Biochemist: The target is an ester cyclase from Bacteroidota: MNNQEIVGKWFNAVWGEEYNPAVIAELASEDMVMKYPLHGERRGYQEIKEMLDELRTAFPDLKFQCTGLIEDKNIVAGKWEGGGTHTGPEFSDLPKIPGLPALVLPENSGRRAEWTGMSYFKIENGKIVSEIGEEDALGAALQFGLLTVK

The starting minibinder is: GEEERAREAARAAYRQRLATFEEILALLREDIRDPETLDEFLDTFGEDLRKARRYLARLDDAGVRV

The predicted pose of the binder on its target:
Amino acid sequence: MNNQEIVGKWFNAVWGEEYNPAVIAELASEDMVMKYPLHGERRGYQEIKEMLDELRTAFPDLKFQCTGLIEDKNIVAGKWEGGGTHTGPEFSDLPKIPGLPALVLPENSGRRAEWTGMSYFKIENGKIVSEIGEEDALGAALQFGLLTVK
Amino acid sequence: GEEERAREAARAAYRQRLATFEEILALLREDIRDPETLDEFLDTFGEDLRKARRYLARLDDAGVRV
């Protein structure tokens, strides 16, 4: 697989409709760093899988789709869109905002958000070593009803 | 009051979003040395960045400026 195919397989299995965490050990380096505004930084197989499992349990219908991948050597970047509905347990893996109480989605809130973002992937020796994402986390929080802006 | 703190928090969250976006763009500029390839990345993603900056500017006044 070339680097764009590696990232495509990873993204579809991790963020797409049919979650398959087996790709973590297959496609990620042991020290892979994943960083997103919603979830903070995660490092290594265990932390990344724990975050994804919690997310997938909270949002069983979670689905993101890449809408374009661009590759240069060992760098892949892509745009994406998607979202999910919170029908699982209480979920608090959400941004920490100074001066506000912790953001929490109460168990089975039924709240839904859709948002967009951009992700940067670096590949070394056929393994993903970093995934750094930008996302409309404020837009998601507003749609989830966690924040209001007047 | 509570509304003022909510507006400050929304701005802080959105500044963090733009900082992350700028971090990704800096990584692209550092890692992609071919100018034509870099331009392709920036053209592809620059529209989203411009939209995000415009949205933040509207949030400066209580998060909504119409």

Structural biologist: All structures and binding outcomes here are computed predictions, not measurements.

Biochemist: What does E23R/F41K do to the binder?

Structural biologist: Predicted binding is reduced, so the start remains the incumbent. Binder E23 originally forms a salt bridge with target K35, while F41 rests against target I70, E71 and A77. The variant has no reliable placement; charge repulsion and lost hydrophobic packing are both plausible causes.

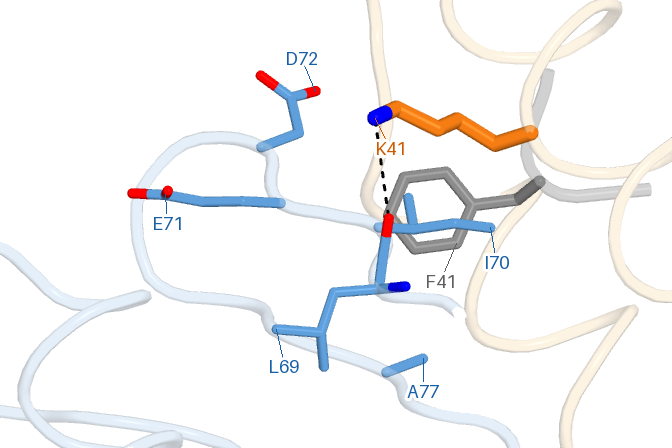
F41K near target I70, E71 and A77, with the old side chain gray, the new orange and target residues blue. These views use one predicted model apiece and draw its polar contacts as dashes; some don't hold up in repeat predictions, and the text doesn't count them.

Biochemist: And F21N/I32N?

Structural biologist: It is predicted to be harmful and is dropped. Binder F21 lies against target M118 and E134, and loop residue I32 against target D72. Asparagine probably replaces those nonpolar surfaces poorly, though the new arrangement is uncertain.

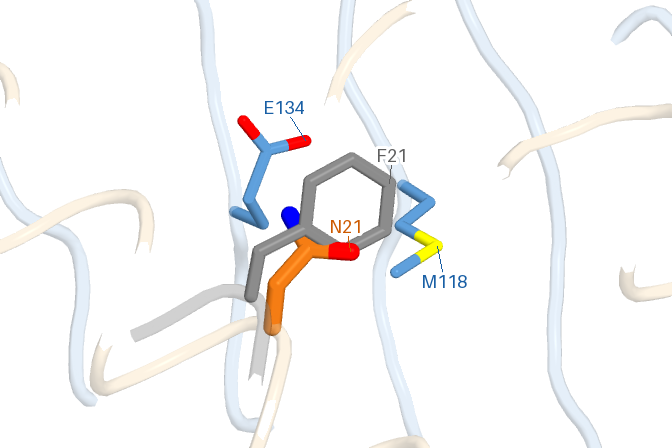
F21N beside target M118 and E134.

Biochemist: What about E3Y/D34S?

Structural biologist: Predicted binding is unchanged, and the incumbent stays. Binder position 3 loses its salt bridge to target K150, S34 grazes target D72, and binder R33 approaches the similarly charged target K73. That salt bridge appears dispensable here.

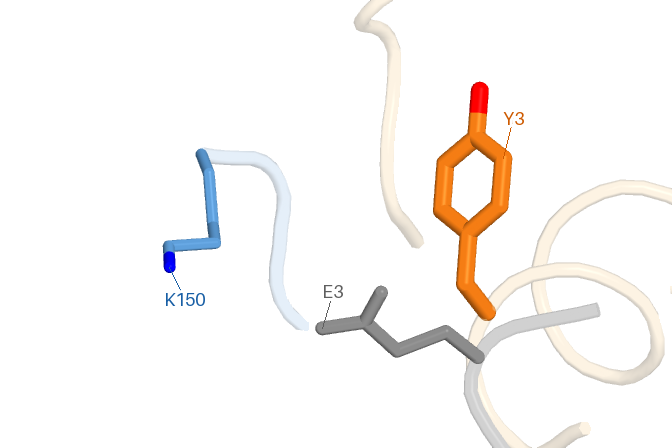
E3Y beside target K150.

Biochemist: How does A13L/T20V fare?

Structural biologist: Predicted binding is improved, making this the incumbent. In the binder's first helix, A13 has no consistent partner, whereas L13 reaches target P95, I97 and L138. V20 meets target E134 as threonine does. Covering the hydrophobic patch probably helps, but neither change is tested alone.

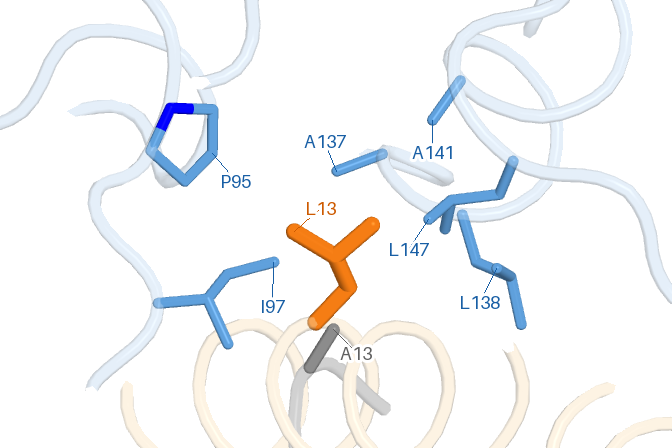
A13L among target P95, I97 and L138.

Biochemist: What comes of L13F/E23G/L28Y/T44S?

Structural biologist: Predicted affinity decreases sharply, and the design is discarded. The changes affect binder L13's hydrophobic patch, E23's bridge to target K35, L28's contact with target Y120 and T44's slight contact with target K79. Glycine may also weaken the helix, but without a dependable complex the cause stays open.

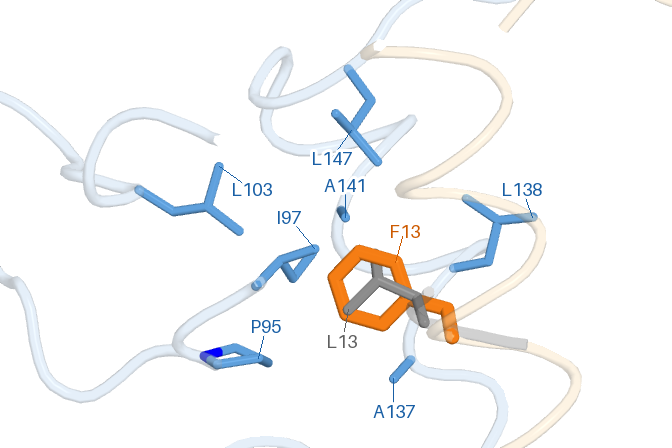
L13F near target P95, I97 and L138.

Biochemist: And R17I/L27F?

Structural biologist: This is expected to reduce affinity greatly, so neither change stays. Binder R17 forms salt bridges with target E134 and D136 and a hydrogen bond to the E135 backbone, which isoleucine's side chain cannot do. Binder L27 meets target Y120; where either replacement settles is unclear.

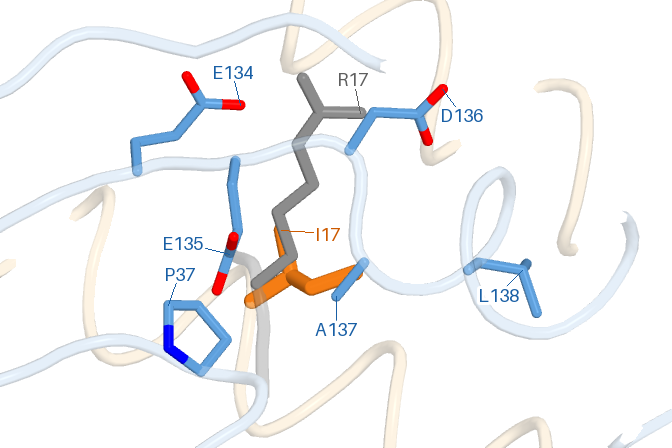
R17I beside target E134, E135 and D136.

Biochemist: What happens with I24T/F45H?

Structural biologist: Predicted affinity decreases, and the incumbent stands. Binder T24 keeps target Y120 and I132 but loses G133 and E134. In the second helix, H45 keeps target M118 and adds a hydrogen bond to E134, while binder D48 loses its bridge to target K79. The new bond apparently cannot offset the losses.

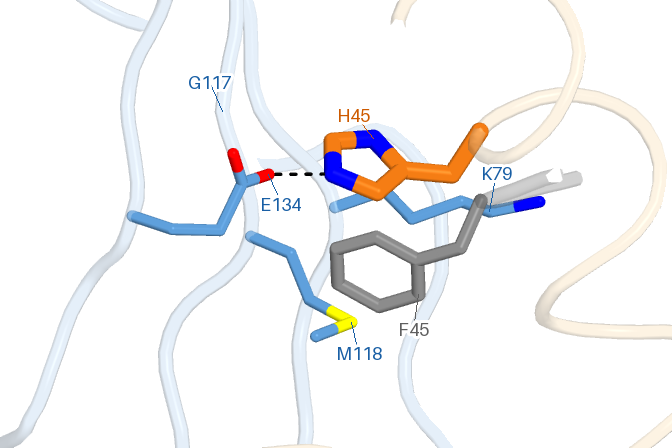
F45H near target G117, M118 and E134, with the old binder superimposed on the new pose.

Biochemist: How about A10V/F41V?

Structural biologist: The pair is predicted to be harmless, though it is not adopted. Binder V10 retains target L138, and V41 retains target I70 while losing A77. A modest hydrophobic side chain seems adequate at both positions.

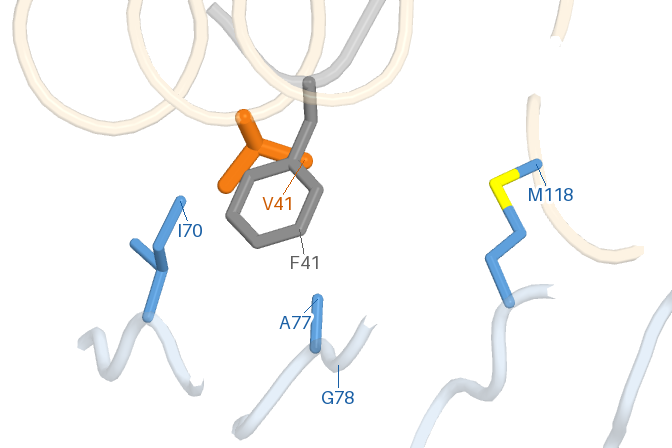
F41V beside target I70 and A77.

Biochemist: And A10W/I32K?

Structural biologist: Predicted binding is greatly reduced; the design has no trustworthy placement and is rejected. Tryptophan may be too large where binder A10 faces target L138. Lysine might complement target D72, but could sacrifice binder I32's nonpolar contact with target I75.

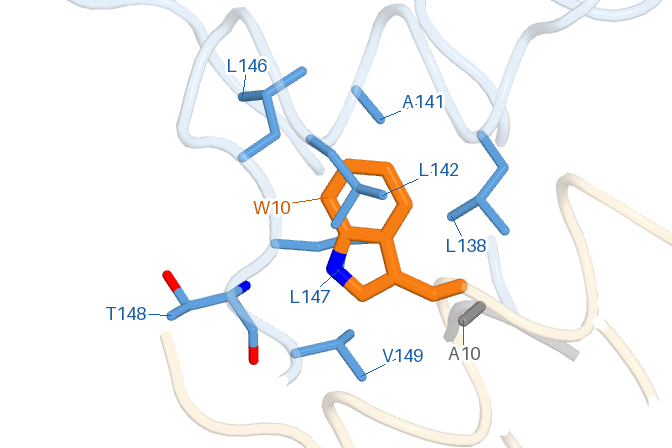
A10W near target L138, A141 and L142, with the variant superimposed on the earlier pose.

Biochemist: What does L27R/F41H give?

Structural biologist: It is expected to reduce affinity and is set aside. Binder R27 keeps target Y120 and adds I132, while H41 keeps target I70 but loses A77. Valine loses that same contact in a harmless design, so added polarity at either position seems the likelier problem.

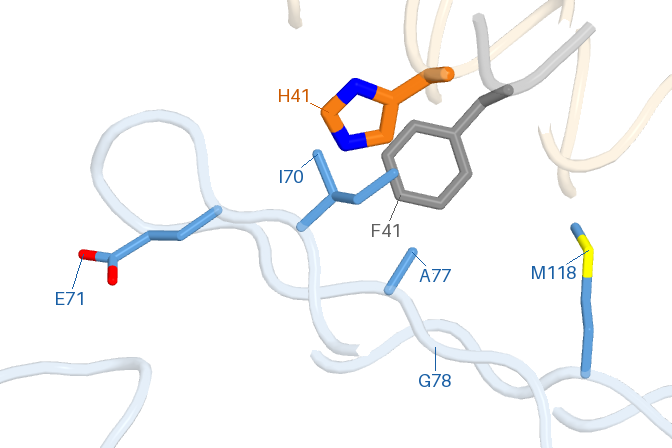
F41H near target I70, E71 and A77.

Biochemist: And Q16R/I24D/I32S/Y55F?

Structural biologist: Predicted affinity falls steeply, leaving the incumbent in place. Binder Q16 and Y55 only skim the target, but I24 nestles against target Y120, I132, G133 and E134, and I32 against D72 and I75. Aspartate in a largely nonpolar site beside a glutamate looks costly, although the variant's geometry is unresolved.

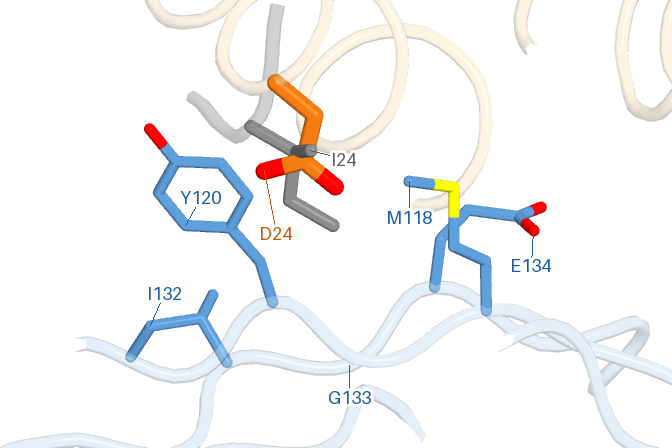
I24D among target Y120, I132, G133 and E134.

Biochemist: How does L28D/D31A turn out?

Structural biologist: It is predicted to be very harmful and is dropped, with no convincing complex. Binder L28 leans on target Y120, while D31 hydrogen-bonds to that tyrosine and touches target I75. The changes presumably undermine both the packing and the bond.

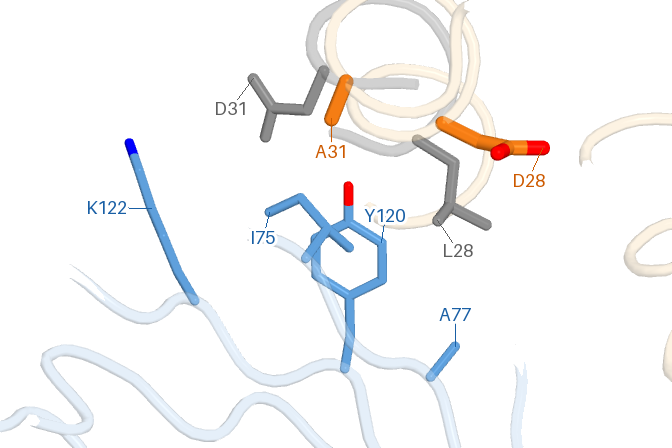
L28D and D31A near target I75, Y120 and K122.

Biochemist: What about A10Y/L27A/D34N/F45W?

Structural biologist: Predicted binding is much reduced, so none is kept. Binder A10, L27 and F45 meet target L138, Y120 and M118 respectively; D34 has no regular partner. Crowding at 10 or 45, or a gap at 27, could be responsible, but the variant cannot be placed with confidence.

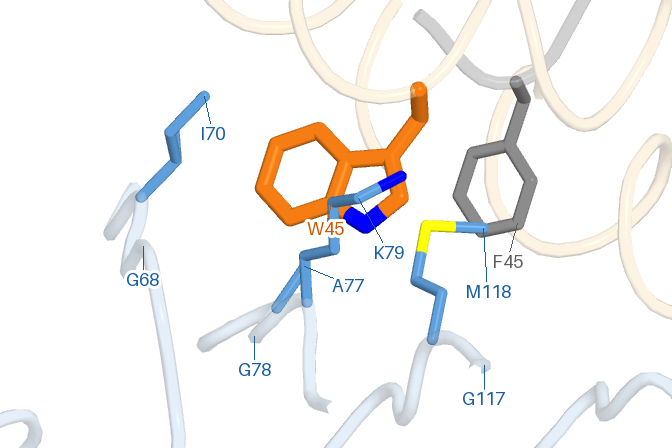
F45W near target A77, K79 and M118.

Biochemist: And D43E/Y55I?

Structural biologist: Predicted affinity increases, and this becomes the incumbent. Both changes lie in the binder's second helix. Position 43 has no persistent target contact before or after, and I55 gives up tyrosine's faint touch on target L138. The contacts do not explain the gain.

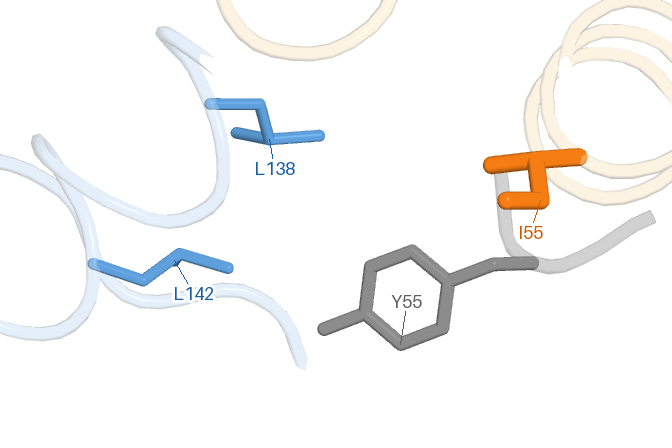
Y55I near target L138 and L142.

Biochemist: What does A6S/L27F do?

Structural biologist: Predicted binding is reduced, so the incumbent holds. Binder S6 turns a marginal contact into a hydrogen bond with the target's T148 backbone, and F27 reaches target I132 as well as Y120. These added contacts leave the decline unexplained.

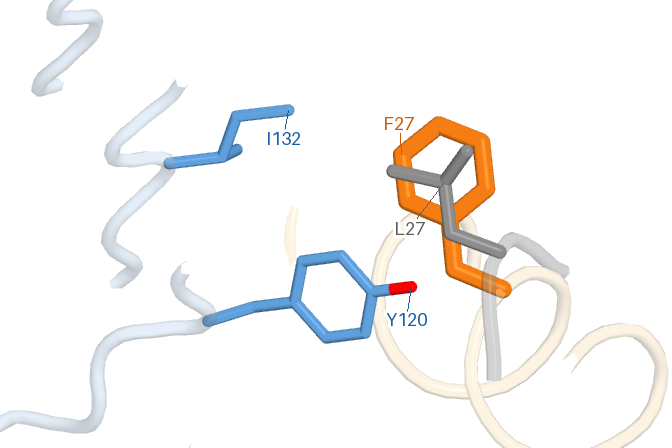
L27F beside target Y120 and I132.

Biochemist: How about L13F/F41Y?

Structural biologist: The pair is predicted to be harmful and is not retained. Binder F13 extends leucine's contacts to target A137, A141 and L147, while binder A9 loses L147. Y41 adds hydrogen bonds to the target backbone around I70. Extra bulk or burial of the hydroxyl may cost more than these contacts return.

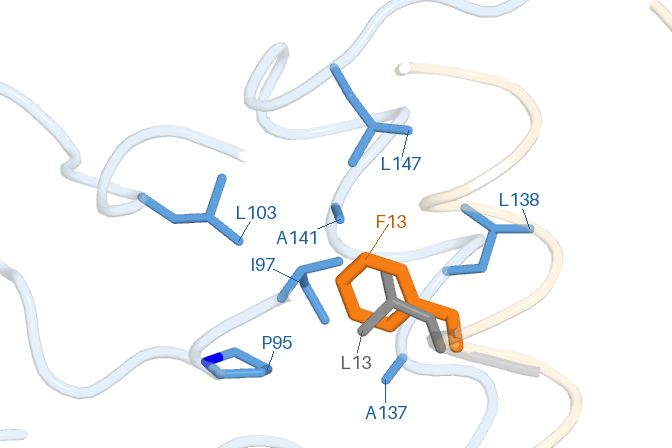
L13F among target P95, I97, A137, L138, A141 and L147.

Biochemist: And Q16E/L25V/T44E/D60L?

Structural biologist: This is expected to enhance affinity greatly and becomes the incumbent. Binder T44 touches target I70 and has a backbone hydrogen bond with K79; E44 instead forms a salt bridge with that lysine. Binder E16 sits more firmly against target P37, while positions 25 and 60 still lack steady partners. The binder also shifts, pairing E3 with target K150 and moving L13 from target I97 toward A137. Better charge pairing is a plausible reason, but no single change can take the credit.

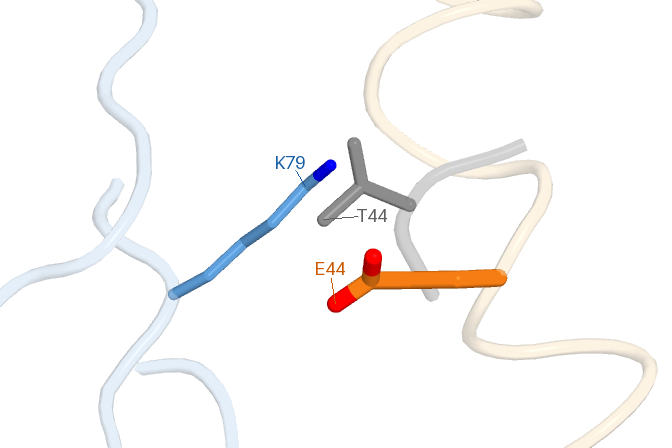
T44E beside target K79, with the old binder superimposed on the new pose.

Biochemist: What happens with E30D/L59Y?

Structural biologist: Predicted affinity decreases, and both changes are dropped. Binder D30 gains a backbone hydrogen bond with target K73. Y59 keeps target L142 but trades L138 for L147, T148 and V149, and binder E3 loses its bridge to target K150. Leaving L138 may matter, since losing that bridge appears tolerable in E3Y/D34S.

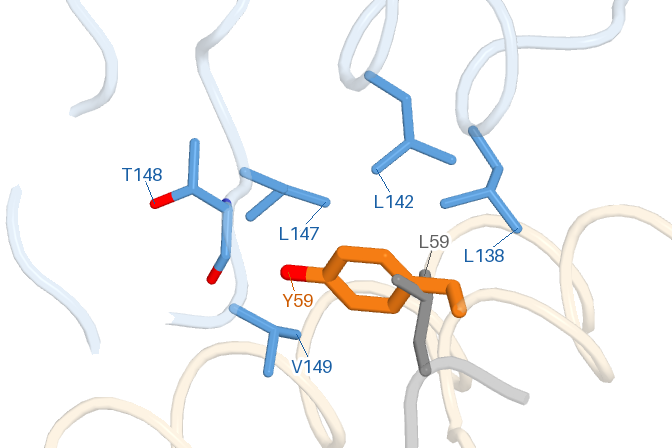
L59Y near target L138, L142, L147, T148 and V149.

Biochemist: Which design is best overall?

Structural biologist: The one carrying A13L/Q16E/T20V/L25V/D43E/T44E/Y55I/D60L, with a confidently modelled interface and predicted binding greatly improved over the start: GEEERAREAARALYRERLAVFEEIVALLREDIRDPETLDEFLEEFGEDLRKARRILARLLDAGVRV

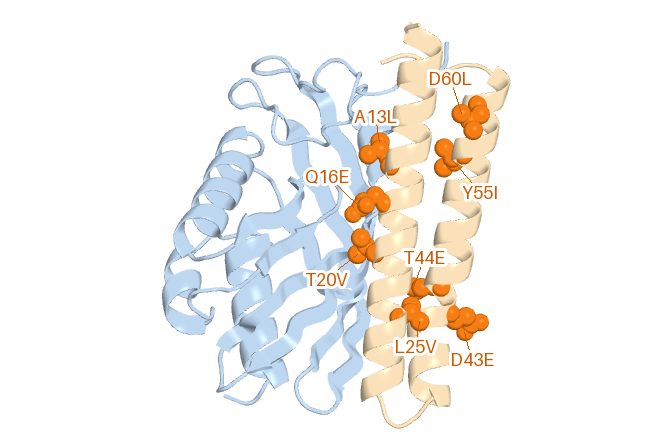
The final complex, with the target pale blue, the binder pale orange and side chains that differ from the start as orange spheres.

Biochemist: What does this target want from a binder?

Structural biologist: The predictions favor hydrophobic contacts bordered by matched charges. Binder L13 and L59 cover the patch around target L138. Binder F21, I24, L27, L28 and F45 cover the strands around target M118 and Y120, while I32 and F41 lie against target I70; valine seems tolerable at 41 in an earlier design. Around these, binder R17 pairs with target E134 and D136, E23 with target K35, and E44 with target K79.

The predictions disfavor polar or charged replacements in that hydrophobic face, losing binder R17, and aromatic rings at binder positions 10, 13 and 27. Because the changes come in groups, these individual preferences are inferences, and extra contacts alone do not ensure better predicted binding.